# Designing a minibinder against LptA

The target is the lipopolysaccharide export system protein LptA from Chitinimonas.

Target sequence: MPRPNAERLLQLCLLASLTLTAQAELADRSKPIHIDAGSGQRDEKKGLSVLEGGVKLTQGSLSLQAEKATLQALPSGDQQVRAQGRPVAFRQKLEGERGWLEARADKLEYDSSNGEVRLMGQAWLKSGGDEISASSISYNTQTEQYRAEGSPASTPGSDGRLRMVIQPRVKTEPAATAEGQSKP

Starting binder sequence: GDDSADDEEEDPFVRMLYLIYIAAFGEDGSDAELYNFLNNFGVSEATKQRLLAEFRAYKAARQQ

Modelled complex:
Amino acid sequence: MPRPNAERLLQLCLLASLTLTAQAELADRSKPIHIDAGSGQRDEKKGLSVLEGGVKLTQGSLSLQAEKATLQALPSGDQQVRAQGRPVAFRQKLEGERGWLEARADKLEYDSSNGEVRLMGQAWLKSGGDEISASSISYNTQTEQYRAEGSPASTPGSDGRLRMVIQPRVKTEPAATAEGQSKP
Amino acid sequence: GDDSADDEEEDPFVRMLYLIYIAAFGEDGSDAELYNFLNNFGVSEATKQRLLAEFRAYKAARQQ
């Protein structure tokens, strides 16, 4: 009997592209930086730094929490960040009266070769009043676009669906409602 | 203040990434490695140079 090609079983991707222009609270950059980790190791020959045992980074309103974070330098000179936790959680106050940027996921990755930030595993992001829940959320730092993908997940309590809450835009032209499309 | 937003605005993720770099390398990180870390991040060259200046100040303060 022929076997199905498991690599051809595409997850249902609820792909949505959303531009959320958010500006951080500028006062944060003048506040002390606090770094707390259980341990840290650096292997200069491998270009690898590892923080583990609970990681908390703060500066003013900015807070990042994870259980482990790594920074890997590559031969190209690019670097990769990987953070993981239950959850990895990030928040920072936005400039003005626009609330907070908040993000959570099982993992966070950054790749300097393309400037992409990825939140993976029960990803959640809130920017002011706008909110995205998905299996993964990626942010293109050059276009300032968020992309979210829903997919079946093995994580308990996750149905793999993409969900968005988009606040109305009080403007003279209609704002497109960004909703992921899913095929019933 | 200046109503031009480019030099005073900061993407929240760039500040987060800068703190991760600081936590990973501390005072041992080079300016060139930090610049490469931010190279393809979609912020202005002025923002990158400001973060490099912050990093130099951070290192100088830790030498005290």

Every structure and outcome here is a computed prediction, with no affinity measurement behind it.

## Helix 2 and the binder's loops

What happens if the binder takes alanine 23 to methionine and glutamate 33 to threonine? In the template, the best design so far, Ala23 of helix 2 rests against the target's Ile35 and Leu57. Glu33, in helix 3, has no steady contact.

Result: Predicted affinity is much lower, and the mutant cannot be placed reliably on the target. Methionine may be too long for the space that alanine occupies, though either edit could be responsible. The template stays.

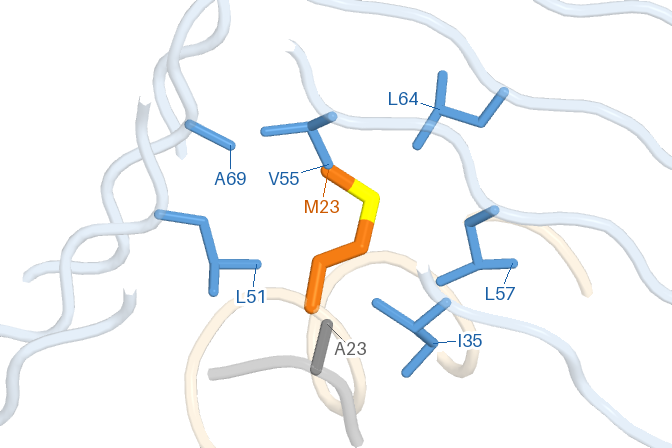
Alanine 23 to methionine near the target's Ile35, Leu51 and Leu57, with the old side chain gray, the new one orange and target residues blue. Dashes in these pictures mark polar contacts in a single prediction; the discussion ignores those that don't recur across predictions.

How does glycine 42 to phenylalanine fare? This binder loop residue only grazes the target's Gln142.

Result: The mutant has lower predicted affinity and is dropped. The ring lies against Gln142, but binder Leu19 loses the target's Gln59, and binder Phe37 loses the target's Leu71. The loop may need glycine's flexibility to let the helices settle.

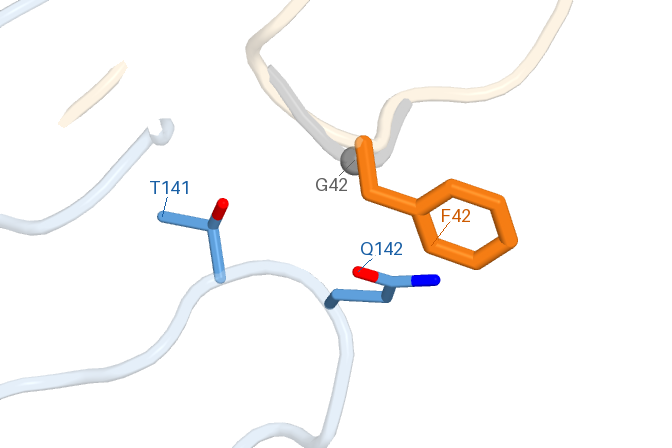
Glycine 42 to phenylalanine beside the target's Thr141 and Gln142.

What about alanine 24 to leucine? The binder's Ala24, in helix 2, touches the target's Leu71.

Result: Predicted affinity is essentially unchanged, so the template keeps alanine. Leucine retains that contact and also reaches the target's Ser49, Val50 and Leu51. There appears to be room here, but filling it brings no clear benefit in this design.

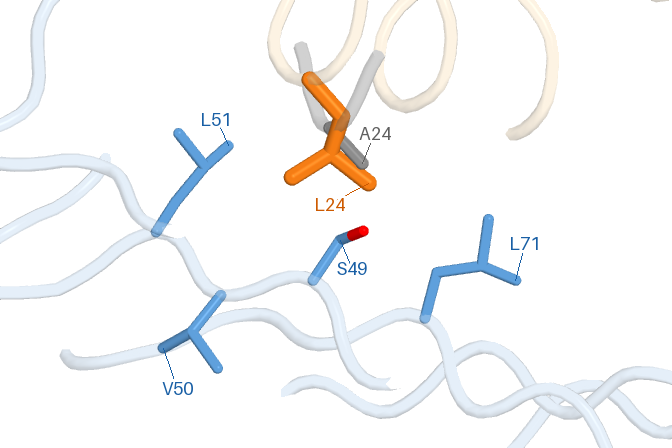
Alanine 24 to leucine among the target's Ser49, Val50, Leu51 and Leu71.

What follows from glutamate 10 to serine? In the loop before helix 2, the binder's Glu10 forms a backbone-to-backbone hydrogen bond with the target's Ala24.

Result: The edit is discarded, with much lower predicted affinity and no dependable model of the complex. Serine could form the same backbone bond, so that contact does not explain the loss.

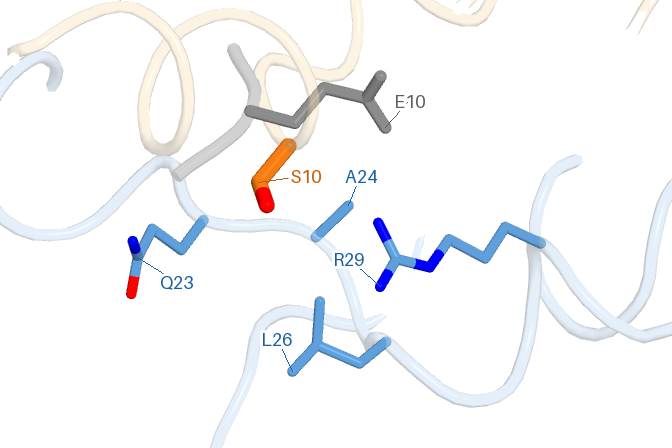
Glutamate 10 to serine near the target's Gln23, Ala24, Leu26 and Arg29.

## Around the target's Tyr110 and Leu71

What does phenylalanine 41 to methionine do? The binder's Phe41, in the loop after helix 3, leans on the target's Tyr110.

Result: Predicted affinity is higher, and this mutant becomes the template. Met41 keeps the Tyr110 contact and adds a backbone hydrogen bond to the target's Thr141. Elsewhere, binder Phe13 reaches the target's Leu125, and binder Asn40 meets the target's Ser112. A flexible hydrophobic chain may let the loop sit closer than a rigid ring does.

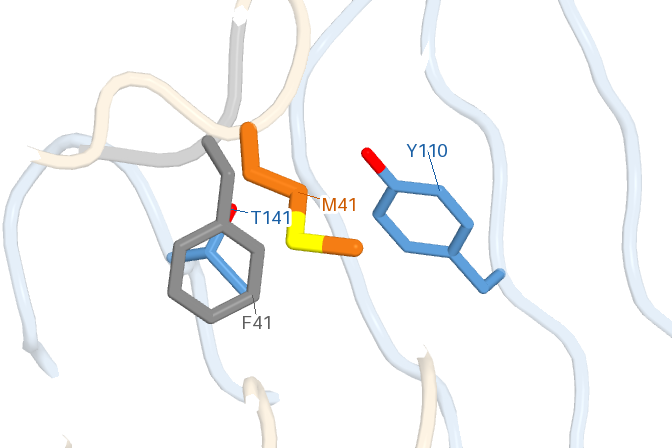
Phenylalanine 41 to methionine beside the target's Tyr110 and Thr141.

And phenylalanine 25 to methionine? Late in helix 2, the binder's Phe25 lies against the target's Arg42 and Leu71.

Result: With higher predicted affinity, the mutant takes over as the template. Met25 has the same partners, but in helix 3 binder Glu33 and Phe37 gain backbone hydrogen bonds to the target's Gln79 and Tyr110, respectively. Binder Leu17 loses the target's Val81, and Asn40 gives up its new contact. The benefit may come from how the helices settle around the slimmer side chain.

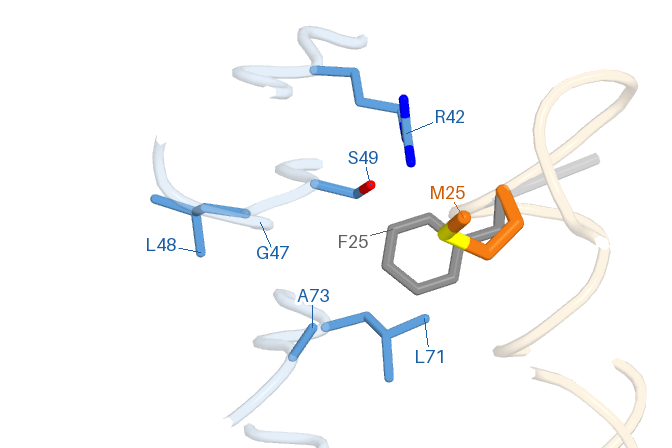
Phenylalanine 25 to methionine near the target's Arg42, Ser49 and Leu71.

## The first half of helix 2 and the loop before it

How do glutamate 9 to arginine and leucine 19 to asparagine fare together? The binder's Glu9 hydrogen-bonds to the target's Gln23, while binder Leu19 nestles among the target's Ile33, Gln59 and Leu62.

Result: Predicted affinity is far lower, no convincing bound structure emerges, and the template stays. Burying a polar amide against isoleucine and leucine is probably costly, although the charge reversal at position 9 may also contribute.

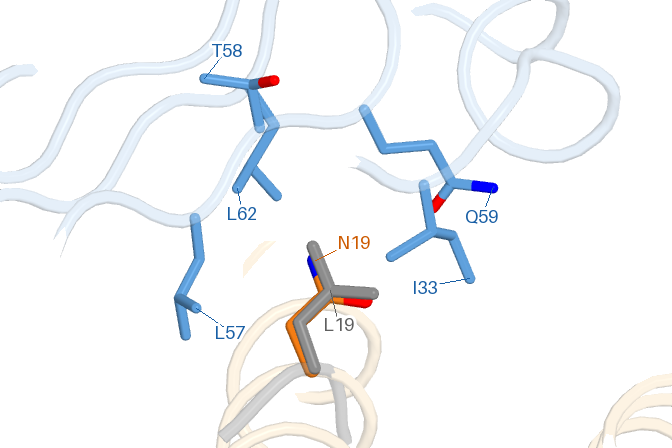
Leucine 19 to asparagine, laid onto the template's pose, near the target's Ile33, Leu57, Gln59 and Leu62.

What comes of phenylalanine 13 to tryptophan with alanine 24 to leucine? The binder's Phe13 sits in a pocket lined by the target's Phe90, Leu101, Val117, Leu125 and Tyr139. Binder Ala24 touches the target's Leu71 and makes a backbone hydrogen bond to its Ser49.

Result: The pair gives higher predicted affinity, and both edits enter the template. Trp13 keeps the old partners, extends to the target's Ala103, Leu119 and Tyr146, and hydrogen-bonds to Tyr146. Leu24 spreads across the target's Ser49 to Leu51 and Ala69 to Leu71. Tryptophan plausibly fills the pocket better while offering a ring NH that phenylalanine lacks. Leucine alone was neutral earlier, which points toward tryptophan, but that was on a different template.

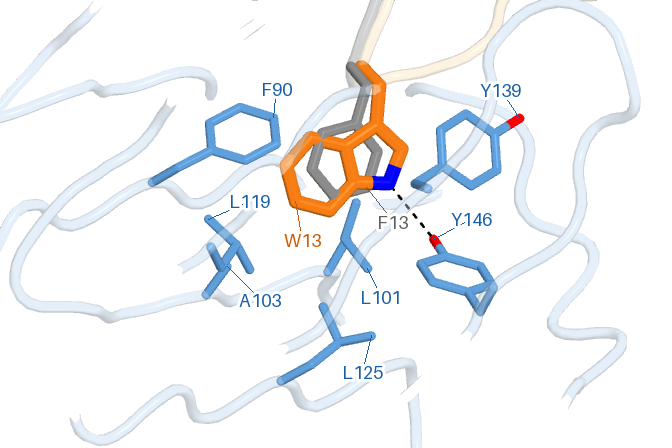
Phenylalanine 13 to tryptophan among the target's Phe90, Leu101, Leu119, Tyr139 and Tyr146.

## Near the target's Arg29 and Arg42

What is the effect of glutamate 54 to methionine? From helix 4, the binder's Glu54 just brushes the target's Arg29.

Result: Predicted affinity is lower, so glutamate stays. Met54 makes fuller contact with Arg29, but binder Leu19 trades the target's Gln59 for Leu57. The lost negative charge may have offset repulsion between the target's Arg29 and the binder's Arg50.

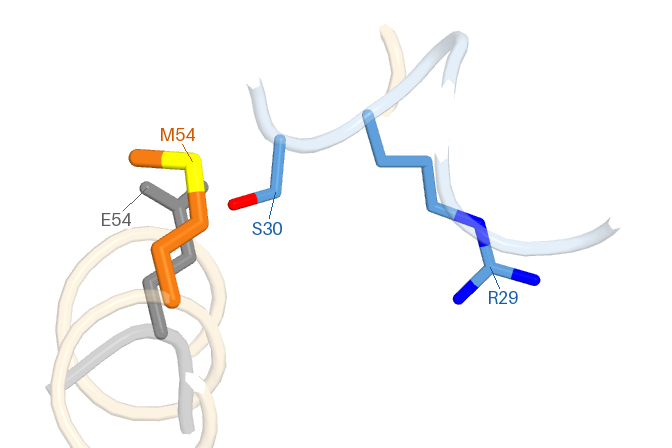
Glutamate 54 to methionine beside the target's Arg29 and Ser30.

How about aspartate 28 to glutamate? In the loop after helix 2, the binder's Asp28 forms a salt bridge with the target's Arg42.

Result: There is no real change in predicted affinity, and the template stands. The longer Glu28 loses the salt bridge and lies near the target's like-charged Glu44. That this costs so little suggests the bridge is not essential.

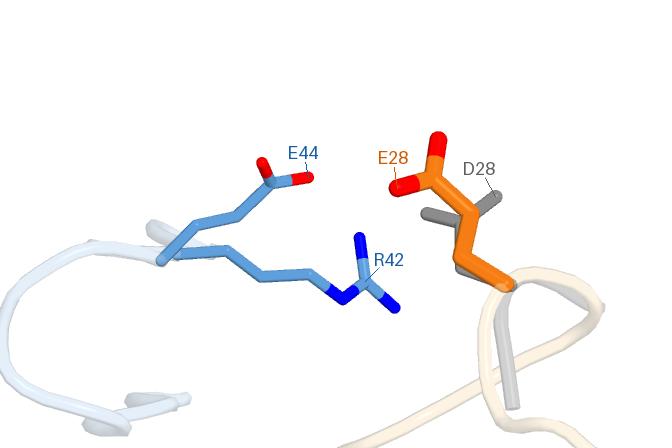
Aspartate 28 to glutamate near the target's Arg42 and Glu44.

## Position 24 and the strands beneath it

What if glutamate 10 to asparagine is combined with leucine 24 to valine? The binder's Glu10 now forms a salt bridge with the target's Arg29, and binder Leu24 covers the target's Ser49 to Leu51 and Ala69 to Leu71.

Result: This mutant is set aside with lower predicted affinity. Asn10 loses the salt bridge, instead touching the target's Leu26 and pairing backbones with the target's Ala24. Val24 retains only Ser49, Leu51 and Leu71 and loses the backbone bond to Ser49. Both the missing charge and valine's poorer fit to a helix could matter.

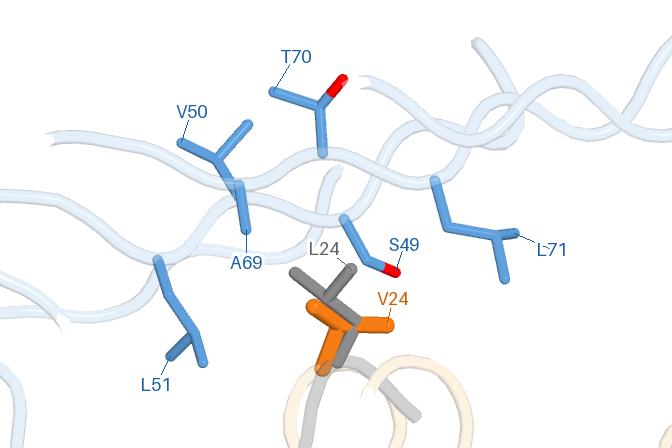
Leucine 24 to valine among the target's Ser49, Leu51, Ala69 and Leu71.

How does the binder respond to leucine 24 to lysine with methionine 25 to glutamine? Leu24 covers the patch around the target's Leu51 and Leu71. Met25 touches the target's Leu71 and Arg42, with a backbone hydrogen bond to the arginine.

Result: Much lower predicted affinity rules this mutant out, and its position on the target is uncertain. Together the edits put charged and polar groups on a largely hydrophobic patch, where shedding water is likely expensive.

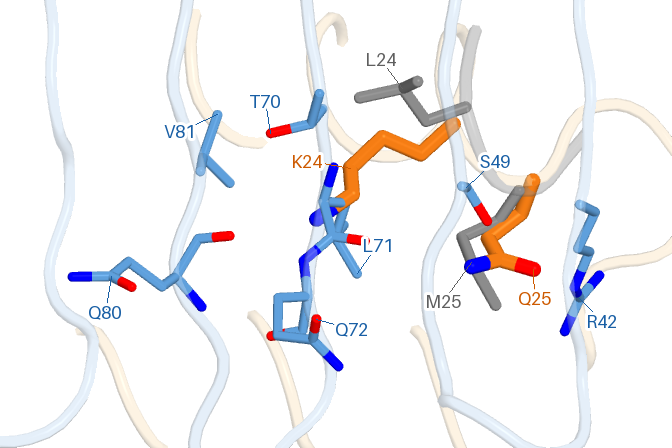
Leucine 24 to lysine and methionine 25 to glutamine, laid onto the template's pose, near the target's Arg42, Ser49 and Leu71.

What about isoleucine 22 to leucine with leucine 24 to phenylalanine? The binder's Ile22 only skims the target's Ile35, while Leu24 occupies the same strand patch as before.

Result: Predicted affinity holds about level, and neither edit is kept. Leu22 remains marginal, close to the target's Ile33 and Ile35. Phe24 covers the same residues as leucine, with its backbone bond now to the target's Arg42 instead of Ser49. The patch seems to accept a ring without rewarding it.

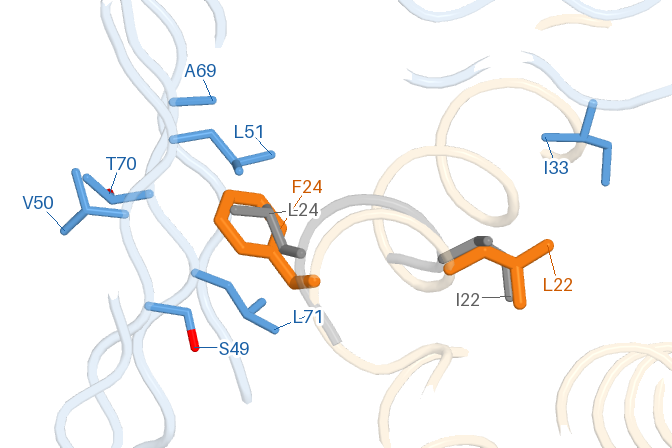
Leucine 24 to phenylalanine and isoleucine 22 to leucine near the target's Ile33, Leu51 and Leu71.

## The loops flanking helix 2

What does aspartate 28 to serine do? The binder's Asp28 still has its salt bridge with the target's Arg42.

Result: Predicted affinity is about the same, so aspartate remains. Ser28 hydrogen-bonds to Arg42 instead, further evidence that this position does not need a charge.

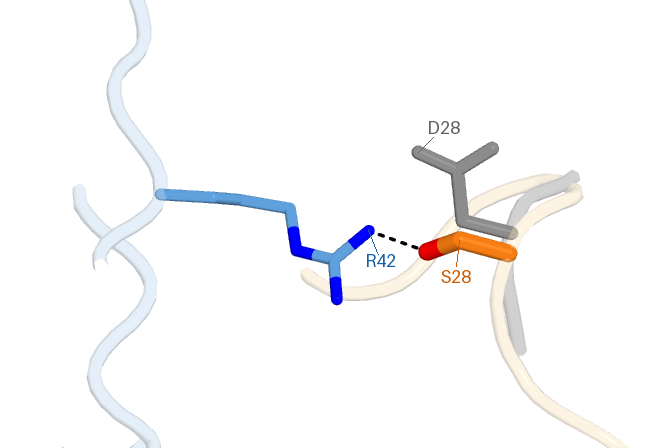
Aspartate 28 to serine beside the target's Arg42.

How do aspartate 11 to glutamate and leucine 17 to isoleucine fare? The binder's Asp11 rests on and hydrogen-bonds to the target's Tyr139, close to its like-charged Glu144. Binder Leu17, in helix 2, touches the target's Tyr110.

Result: The template stays, as predicted affinity is lower. Glu11 keeps the hydrogen bond and the nearby like charge but no longer lies against Tyr139. Ile17 adds the target's Val117, while binder Trp13 loses the target's Leu119. Either edit might nudge the tryptophan from its best position.

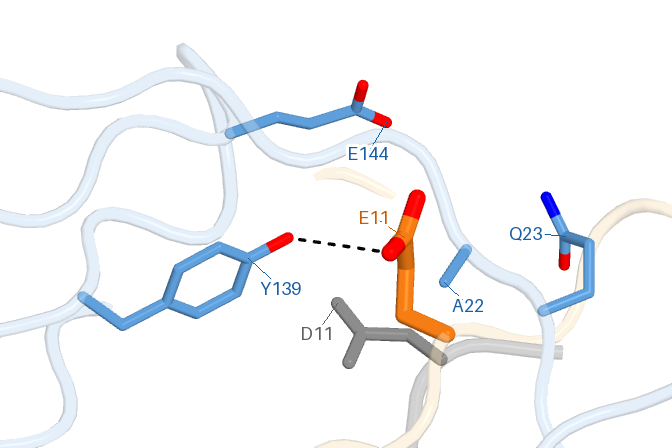
Aspartate 11 to glutamate near the target's Gln23, Tyr139 and Glu144.

## Helix 2 and the neighbouring helices

What follows from tyrosine 18 to phenylalanine with phenylalanine 55 to tyrosine? Neither binder residue, in helix 2 and helix 4 respectively, has a steady contact with the target.

Result: Predicted affinity is higher, making this mutant the template. The new rings also lack steady target contacts. Binder Glu33 and Phe37 regain backbone bonds to the target's Gln79 and Tyr110, while binder Asn36 and Asn40 lose bonds to its Gly77. Similar shifts accompanied the neutral edits at positions 22 and 24, so they do not explain the gain. It may arise within the binder's own fold.

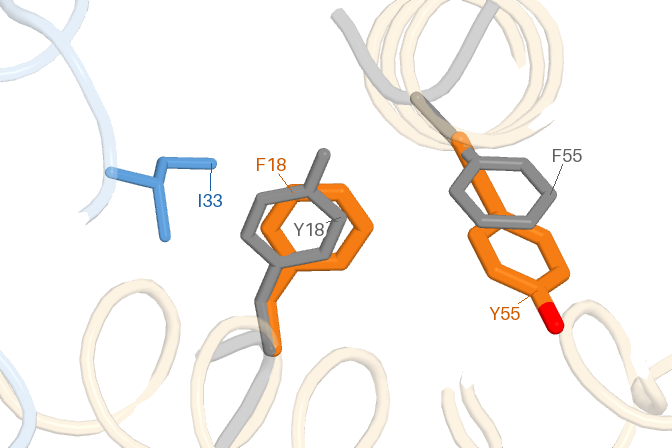
Tyrosine 18 to phenylalanine and phenylalanine 55 to tyrosine, with the target's Ile33.

What happens with alanine 23 to proline? The binder's Ala23 still sits against the target's Ile35 and Leu57.

Result: Lower predicted affinity leaves alanine in place. Pro23 keeps both contacts and adds the target's Leu51. However, proline cannot donate a backbone hydrogen bond and probably strains helix 2.

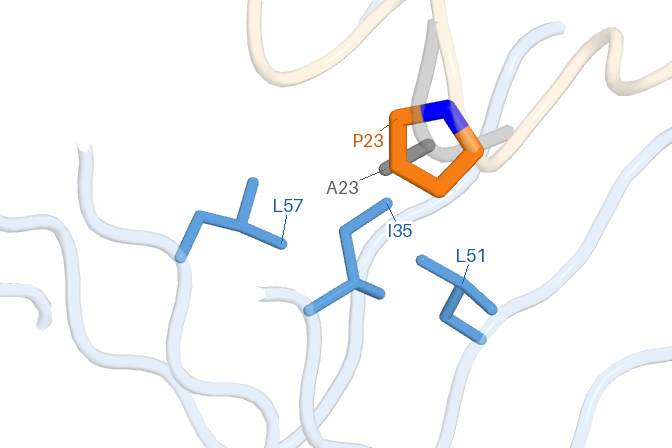
Alanine 23 to proline among the target's Ile35, Leu51 and Leu57.

And tyrosine 21 to isoleucine with phenylalanine 37 to tyrosine? The binder's Tyr21 touches the target's Leu71. Binder Phe37 lies against the target's Gln79, Val81 and Tyr110, with a backbone bond to Tyr110.

Result: Predicted affinity hardly moves, and the template is retained. Ile21 keeps Leu71 and picks up Val81. Tyr37 leaves Val81 and Tyr110, contacting Leu71 and Gln79 and moving its backbone bond to Gln79. The gains and losses may roughly cancel.

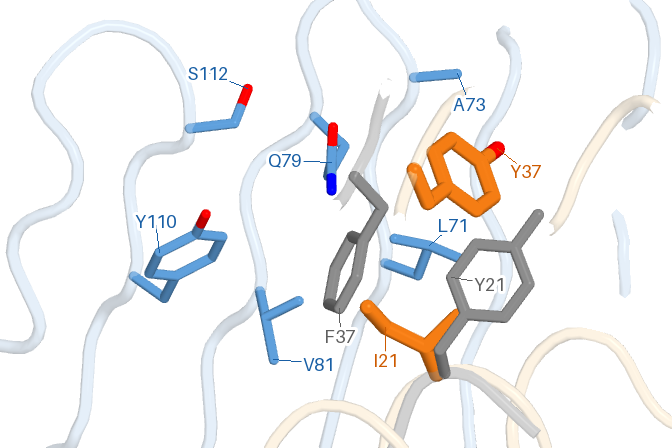
Phenylalanine 37 to tyrosine and tyrosine 21 to isoleucine near the target's Leu71, Gln79, Val81 and Tyr110.

## The overall best design

The best design carries Trp13, Phe18, Leu24, Met25, Met41 and Tyr55. Its predicted affinity is much higher than the starting binder's, and its interface is modelled with confidence.

Final binder sequence: GDDSADDEEEDPWVRMLFLIYIALMGEDGSDAELYNFLNNMGVSEATKQRLLAEYRAYKAARQQ

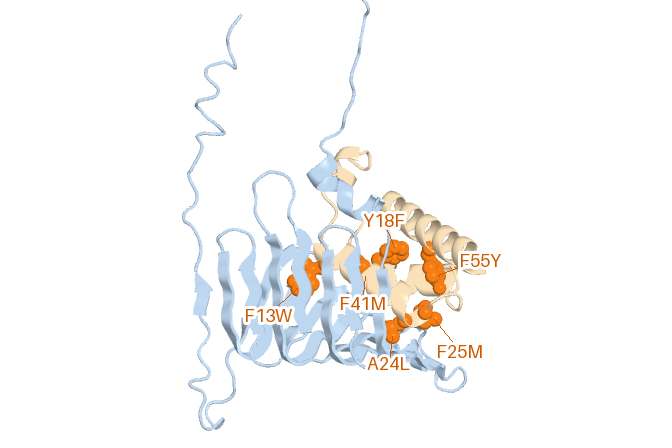
The final complex, with the target pale blue, the binder pale orange and side chains that differ from the start as orange spheres.

## What this target wants

The predictions favor a hydrophobic helix 2 laid across the target's strands. Binder Trp13 fills the pocket bounded by the target's Phe90, Leu101, Tyr139 and Tyr146. Binder Pro12, Met16, Leu17, Leu19 and Ile20 continue the nonpolar face, followed by a small alanine at 23. Position 24 accommodates alanine, leucine or phenylalanine.

Flexible methionines are favored over phenylalanines at binder positions 25 and 41, beside the target's Leu71 and Tyr110 respectively, and an aromatic ring at 37 supports helix 3. At the rim, the predictions favor keeping the binder's Glu10 and Glu54 near the target's Arg29, while position 28 accepts aspartate, glutamate or serine.

They argue against proline at 23 and a bulky ring in place of Gly42. They also caution against a long side chain at 23 and polar residues at 19, 24 or 25, although those were tested only in pairs. Extra contacts alone do not ensure higher predicted affinity, and residues without steady target contact can still matter.